Side-chain edits in a minibinder for a Lysinibacillus protein

A tryptophan sits in a loop on the surface of our target, a DUF4303 domain-containing protein from an unclassified Lysinibacillus. It shares the site with several other aromatic side chains and a scattering of acidic ones, and a 63-residue minibinder lays two helices across them. All the structures and binding effects described here come from computation, with nothing measured at the bench.

The target: MQKAQASFDYIKLEAAIVLEMEQALQTYRAMYDDLYIVALDCSSDLWSIGLMANTKTYLAEQADKDAEDYWYYKYCEEEWCIFATFDKLSAEMHQYMKKLHDTTDDTEHFEQHRATIIATCKKALCQLIASPFYQAYTDILLTFNVREYLEQEERIAIFERLNGAVRAQEYAEHIEEFV

The starting binder: MDDFEKYLMKKFFNQLGKQLKKLKNAIENPKSSGPKIRKDIKSILRFIYFFFRFFGNYLKAKQ

Modelled complex:
């Protein structure tokens, strides 16, 4: 346990996620002036980390505001028009998983590592929203998801922490329509 | 295939099985909406896509 955890540099990962998110926000805001939501996205087995995002135009193409499935299209990451993998970060996470596998077969080590990765992602996003950089992007909703792993209550708590309680009301009210 | 590659494939099939069970349950639930079932299908397709993109990158780096 301790040996494998001591080898991975979560502080470096935190800083790298902030940098990747900053670069992605600049890139996609320049491409899409109607970008309304961005998610840091991580697979439950830590195979990939990256970004999913959506635009108001793409949402409108999928559902009218009064459509039965509007909230599904608004908040379900899998329906969004932008997705990208942070390939370098994903490779580093994957390399550590190989190291864990080669030196231990203990599921507890993986679960502790996953919990720490999740905490690191949350810390990185909290750092991002507090930065002077992010002041130009406060019109964009920001969230974090671990696909098929995070429970509804935690997804709501993350959304509220990143966007504030007022903006989180709609997300929480409709979460059963898109999870 | 080496031991780590077998481990990765095992994780892939375990997670795929969970997602297929979720889809099966959604189909069998009479209250499930079409968009929710479509979400479960797309989630499976994206999971498969991202795994094999990742695995391909791993194999390239191994060379």

The binder's second helix supplies most of the starting interface, running from the target's Tyr72, past Glu78 and Glu79, to the tryptophan, Trp47, and nearby His94. Each candidate is built on the best design so far, called the reference, and compared with it.

The first candidate pairs Lys39→Leu with Phe54→Ile, both on the second helix. Lys39 lies against the target's Tyr72, Cys76 and Val179, and Phe54 against its Trp47 and His94. With these edits introduced, predicted affinity falls, and the starting design stays. No reliable pose emerges, so there are no new contacts to read, and neither edit can be blamed alone.

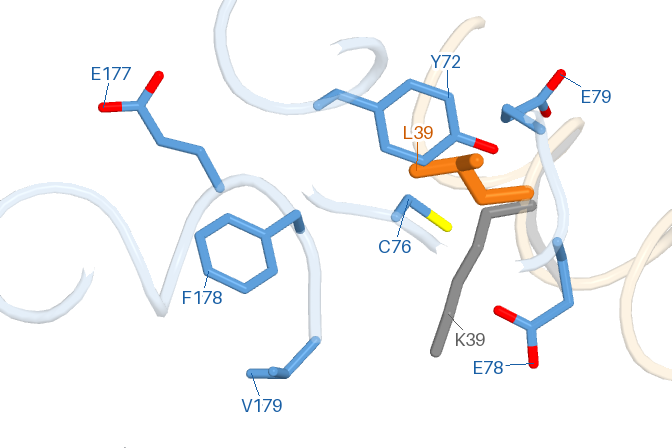
Lys39→Leu laid onto the earlier pose, with the old side chain gray, the new one orange, and target residues including Tyr72, Cys76 and Val179 blue. These views use one predicted model apiece and draw its polar contacts as dashes; some don't hold up in repeat predictions, and the text doesn't count them.

Arg53→Tyr replaces a second-helix residue that forms a salt bridge with the target's Asp87. The sequence containing it binds more tightly in the model and becomes the reference. Tyr53 hydrogen-bonds to Asp87 and also rests against it, while the binder's Phe50 and Phe54 pick up the target's Thr85 and Ser48, respectively. Closer packing here may outweigh the lost salt bridge between binder Lys11 and target Asp45.

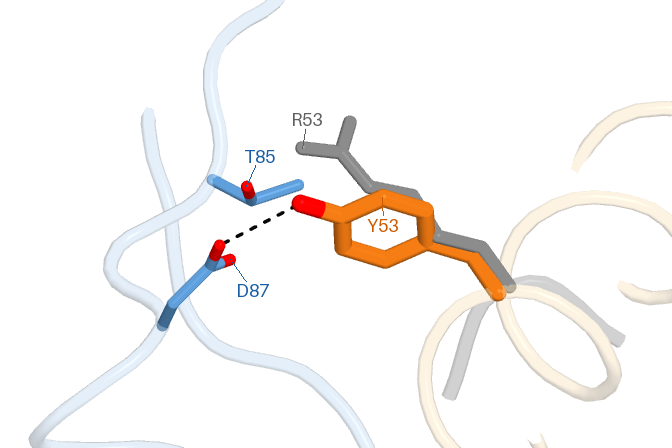
Arg53→Tyr beside the target's Thr85 and Asp87.

Next door, Phe54→Glu puts an acid in place of a ring that now touches the target's Trp47, Ser48, Thr85, Ser90 and His94. After this edit, the binder is predicted to hold on far more tightly than the reference does, and Glu54 is carried forward. It still lies against Trp47, Ser48 and His94, and adds hydrogen bonds to Ser48, Ser90 and His94. The carboxylate probably satisfies polar groups that a phenyl ring can only cover, which seems worth the cost of sitting near the negative Asp87.

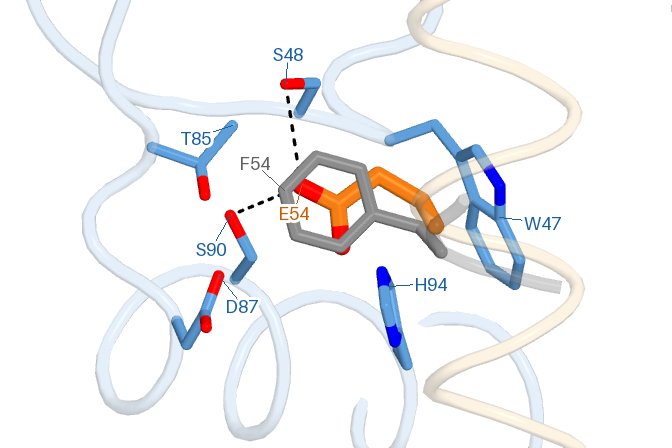
Phe54→Glu among the target's Trp47, Ser48, Asp87, Ser90 and His94.

Phe55→Ala trims the following residue, which only grazes the target's Trp47. Introduce it and what you get is a large decline in computed binding, so Phe55 stays. Alanine grazes Trp47 too, but the binder shifts: its first helix gains contacts with the target's Asp45 and Lys98 and loses those with Glu148. Direct contact at position 55 explains little, though its bulk may help hold the helices in position.

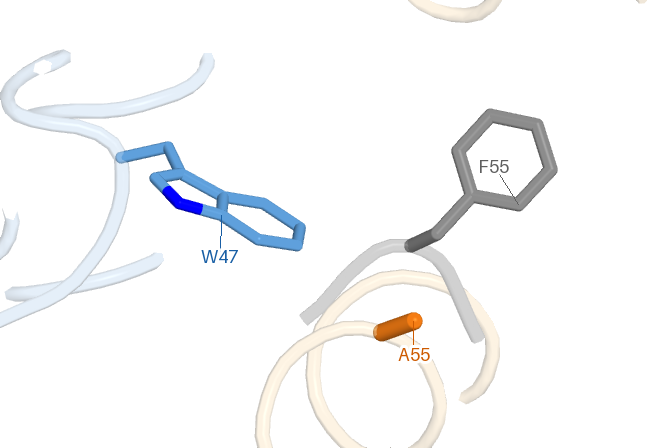
Phe55→Ala near the target's Trp47.

Ser43→Tyr enlarges a residue midway along the second helix, where serine hydrogen-bonds to the target's Glu78 and Glu148. The prediction is that this greatly weakens binding, and the edit is dropped. Tyrosine leans on Glu78, Arg147 and Glu148 but makes neither hydrogen bond. Both side chains carry a hydroxyl, but tyrosine presumably holds it too far from the helix to serve the same partners.

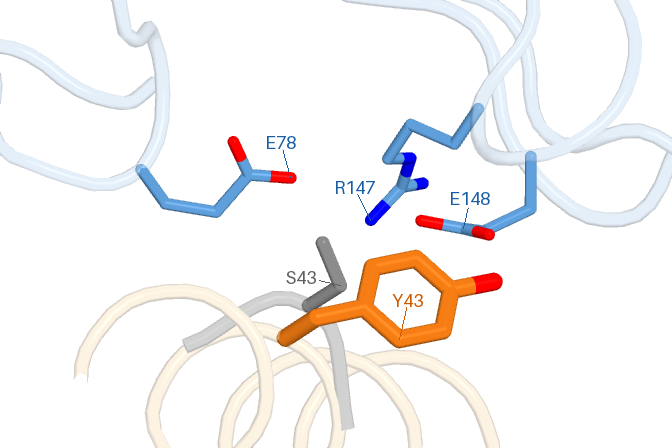
Ser43→Tyr with the target's Glu78, Arg147 and Glu148.

Glu54→Gln turns the carboxylate bonded to the target's Ser48, Ser90 and His94 into an amide of similar size. This binder should bind less avidly than the reference, which keeps its place. Gln54 preserves the packing but trades those hydrogen bonds for one to the target's Asp87. Relief from charge repulsion apparently does not repay the loss of the network.

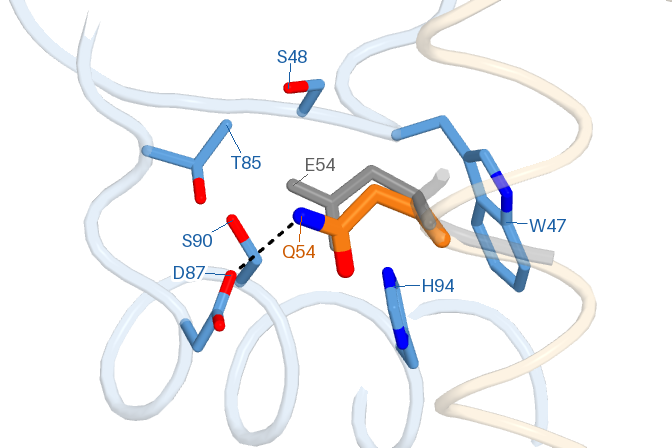
Glu54→Gln among the target's Ser48, Asp87, Ser90 and His94.

The next candidate combines Asp3→Thr on the first helix with Arg38→Met on the second. Asp3 hardly reaches the target's His101, while Arg38 rests on its Tyr72, hydrogen-bonds to Tyr73 and forms a salt bridge with Glu79. With both introduced, predicted affinity falls sharply, and neither is kept. The pose is too uncertain to interpret. Losing the arginine's polar contacts is a plausible cause, but the pair does not isolate it.

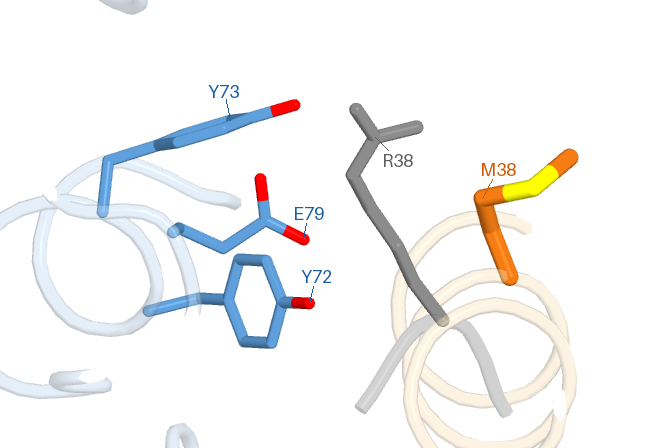
Arg38→Met with the target's Tyr72, Tyr73 and Glu79.

Glu54→Asn offers a shorter, neutral side chain to the target's Ser48, Ser90 and His94, the glutamate's hydrogen-bond partners. The sequence containing it binds far more loosely in the model, so Glu54 remains. Asn54 touches the target's Trp47 and His94 without making any of those bonds. Alongside the glutamine result, this suggests that reach matters as well as the carboxylate.

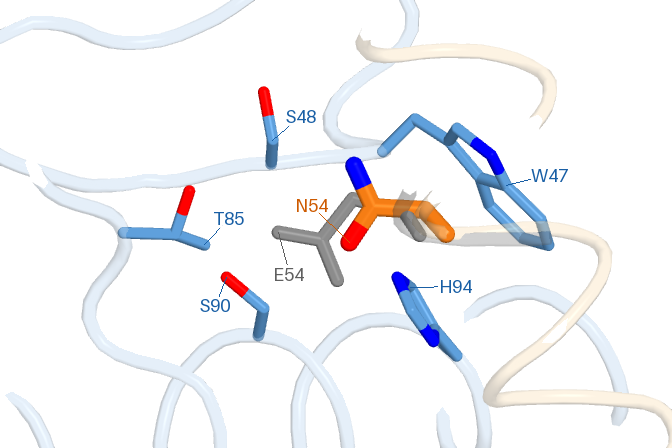
Glu54→Asn among the target's Trp47, Ser48, Ser90 and His94.

Arg46→Ile and Phe50→Leu come together, one turn apart on the second helix. Arg46 hydrogen-bonds to the backbone of the target's Glu78 and touches Phe83, while Phe50 covers the target's Met52, Phe83 and Thr85. After these edits, the binder is expected to hold on more tightly, and this candidate becomes the reference. Ile46 nestles against Met52, Glu78, Phe83 and Arg147, and Leu50 meets Ser48. The branched isoleucine seems to take over much of the hydrophobic patch that Phe50 covered, though the credit belongs to the pair.

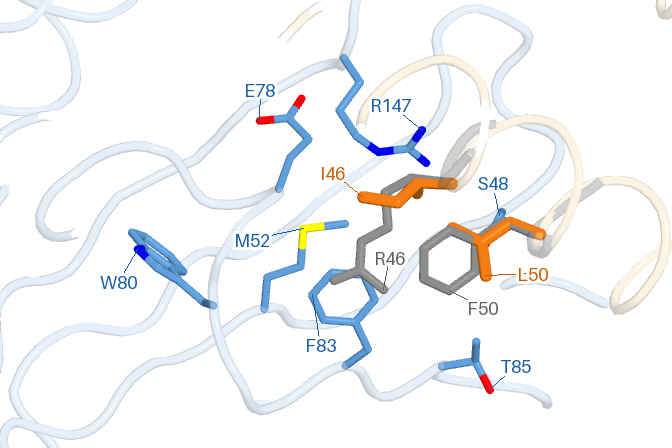
Arg46→Ile and Phe50→Leu with the target's Ser48, Met52, Glu78, Phe83 and Arg147.

Another candidate joins Gln19→Met to Glu54→Phe. Gln19, on the first helix, lies against the target's Glu148, and Glu54 bonds to its Ser48, Ser90 and His94. Introduce both and you get a steep decline in predicted binding, leaving the reference as it is. The model settles on no trustworthy pose. Phenylalanine cannot make the glutamate's hydrogen bonds, which probably contributes, but the methionine's share is unknown.

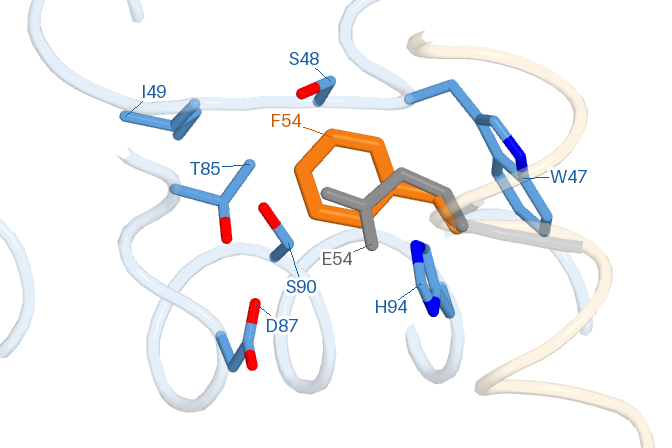
Glu54→Phe laid onto the earlier pose, among the target's Trp47, Ser48, Ser90 and His94.

Tyr53→His and Phe55→Leu flank the binder's Glu54. Tyr53 touches and hydrogen-bonds to the target's Thr85 and Asp87, while Phe55 brushes Trp47. The computed result is that binding is roughly unchanged, and the reference stands. His53 keeps only Thr85, and Leu55 still brushes Trp47. Elsewhere, binder Arg38 gains bonds to the target's Tyr73 and Glu79, while Ser43 loses its bond to Glu148 and Glu54 its bond to Ser48. These changes may cancel, and leucine may supply bulk that alanine lacks at position 55.

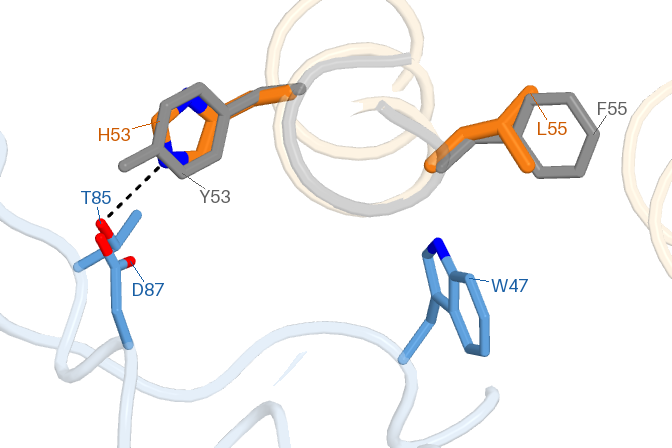
Tyr53→His and Phe55→Leu with the target's Trp47, Thr85 and Asp87.

Phe4→Ser with Arg38→Tyr alters both ends of the interface. On the first helix, Phe4 sits among the target's Trp47, Met97, Lys98 and His101, and in this reference Arg38 rests on Tyr72. The edited binder should bind far less avidly, and it is set aside. It adopts a different pose in which neither new residue keeps a lasting hold on the target. Phe4 may be a hydrophobic anchor, although the edit at position 38 could also be responsible.

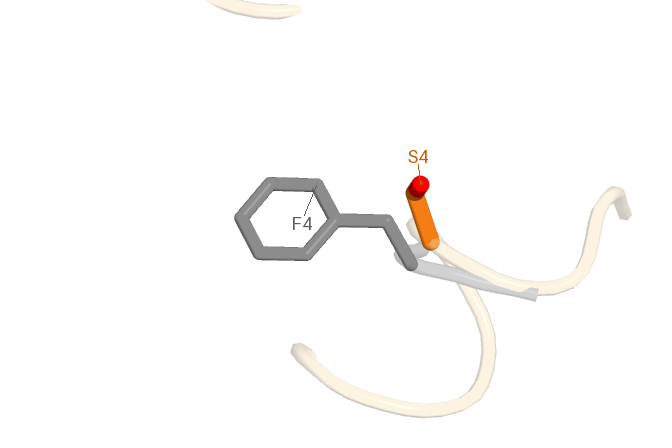
Phe4→Ser with the old binder laid onto the new pose, where no target residue is close enough to be drawn.

Lys39→Phe changes a residue that now lies along the target's Cys76, Glu78 and Phe178, with a backbone hydrogen bond to Tyr72, a salt bridge to Glu148 and the positive Arg155 nearby. With phenylalanine introduced, modelled affinity drops a long way, so Lys39 stays. There is no dependable pose to inspect, but a rigid, uncharged ring is probably a poor substitute for a flexible cation beside these glutamates.

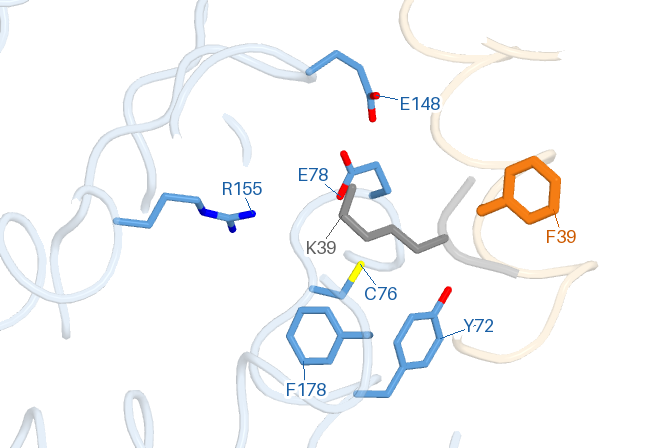
Lys39→Phe laid onto the earlier pose, near the target's Tyr72, Glu78, Glu148 and Phe178.

One turn along, Lys42→Arg replaces a residue that touches the target's Glu78 and forms a salt bridge with Glu79. The sequence containing it binds with about the same predicted tightness and is not adopted. Arg42 keeps those contacts and adds a hydrogen bond to the Glu78 backbone. The positive charge common to both side chains may be what counts.

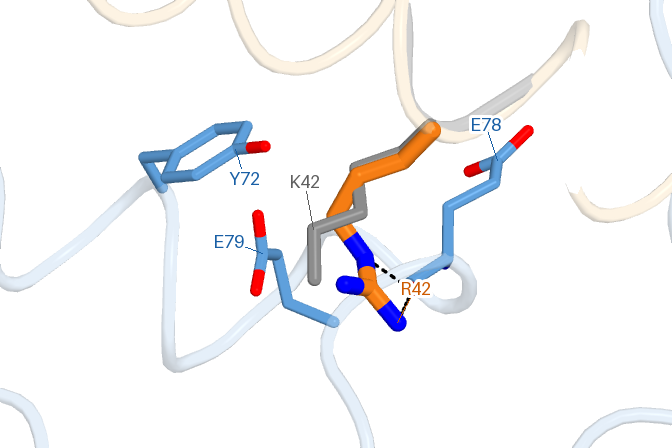
Lys42→Arg with the target's Tyr72, Glu78 and Glu79.

Asp3→Glu lengthens an acid near the binder's N-terminus that only skims the target's His101. After this edit, the modelled binder holds on about as tightly as the reference, which is retained. Glu3 skims His101 just as lightly, so the extra methylene probably has little to act on.

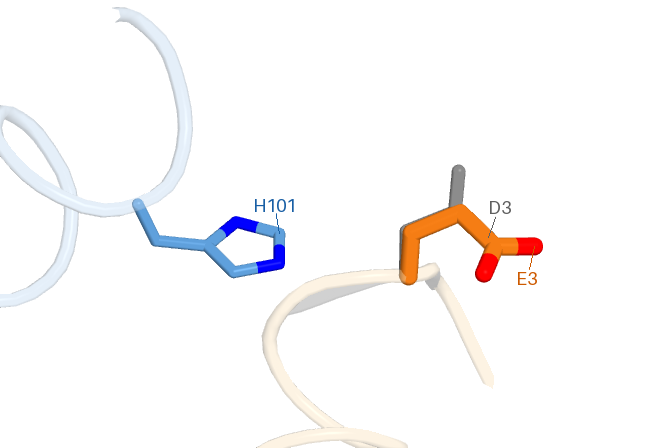
Asp3→Glu near the target's His101.

Glu54→Phe now comes alone, replacing the hydrogen-bond partner of the target's Ser48, Ser90 and His94. Introduce it and the result is a large decline in predicted binding, so the glutamate stays. The ring touches Ser48, Thr85, Asp87, Ser90 and His94 but hydrogen-bonds to none of them. This edit is costly even without Gln19→Met, which supports the idea that the pocket needs a polar partner.

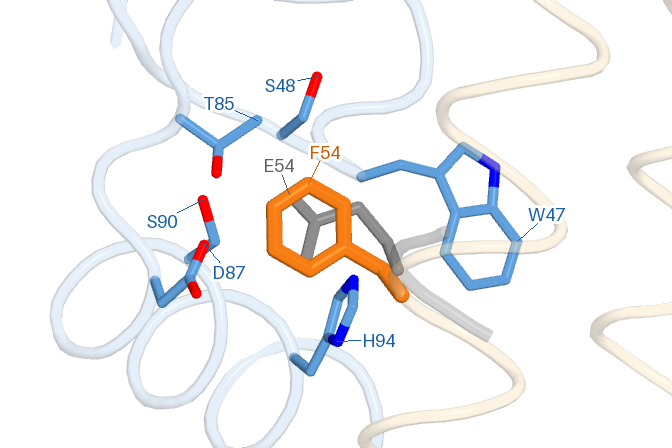
Glu54→Phe among the target's Ser48, Thr85, Asp87, Ser90 and His94.

Ser43→Tyr returns on the reference carrying Ile46 and Leu50, where serine still bonds to the target's Glu78 and Glu148. The expectation from the model is that it weakens binding greatly here too, and serine is kept. This time Tyr43 rests only on the target's Arg147, and the binder's Gln19 contact and Lys39 salt bridge with Glu148 disappear. In both settings, the ring seems too large for the serine's job.

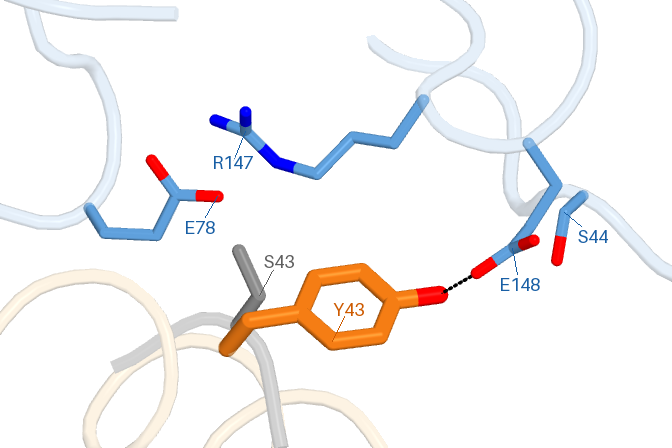
Ser43→Tyr with the target's Ser44, Glu78, Arg147 and Glu148.

Lys39→Tyr puts a hydroxyl-bearing ring in place of the lysine that pairs with the target's Glu148 and lies along Cys76, Glu78 and Phe178. This binder should bind far less avidly than the reference, and it is not kept. Tyr39 touches the target's Asp69, Tyr72 and Phe178 with no salt bridge, and binder Ile46 loses contact with Phe83. Leucine, phenylalanine and tyrosine all remove the charge at this position, a possible common cause, though leucine comes only with a second edit.

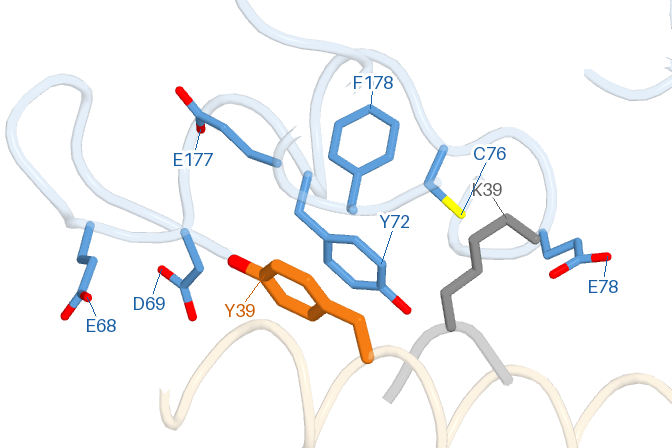
Lys39→Tyr with the target's Asp69, Tyr72, Cys76, Glu78 and Phe178.

The best design overall carries Arg46→Ile, Phe50→Leu, Arg53→Tyr and Phe54→Glu. It is predicted to bind far better than the start, and its interface is modelled with confidence.

Its sequence: MDDFEKYLMKKFFNQLGKQLKKLKNAIENPKSSGPKIRKDIKSILIFIYLFFYEFGNYLKAKQ

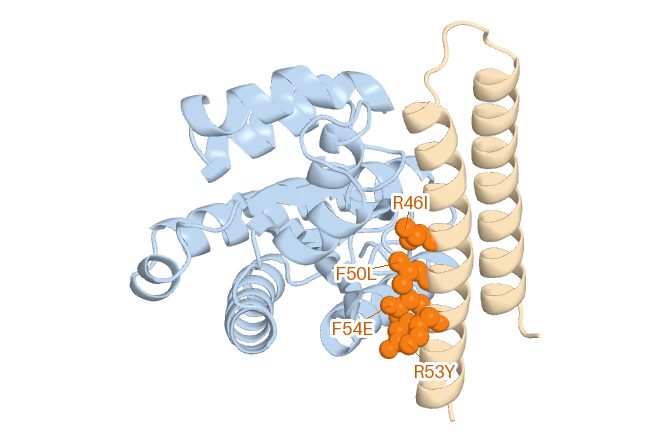
The whole final complex, with the target pale blue, the binder pale orange and the side chains that differ from the start shown as orange spheres.

The predictions favor a binder that matches this target patch by patch. The clearest preference is for glutamate at binder position 54, reaching the target's Ser48, Ser90 and His94. Glutamine does worse there, and asparagine and phenylalanine far worse. Beside it, tyrosine at 53 suits the target's Thr85 and Asp87 better than arginine does. Isoleucine at 46 and leucine at 50 are favored as a pair, with the isoleucine covering the target's Met52 and Phe83.

Facing the target's Glu78, Glu79 and Glu148, the predictions favor lysine at 39, either lysine or arginine at 42, and a small, hydrogen-bonding serine at 43. They also support a bulky hydrophobic residue at 55 and, on the weaker evidence of paired edits, keeping Phe4 and Arg38, while position 3 accepts either acid. The things to avoid are aromatic rings at 39, 43 and 54, where they displace polar contacts, and cutting position 55 down to alanine just because it seems to touch so little.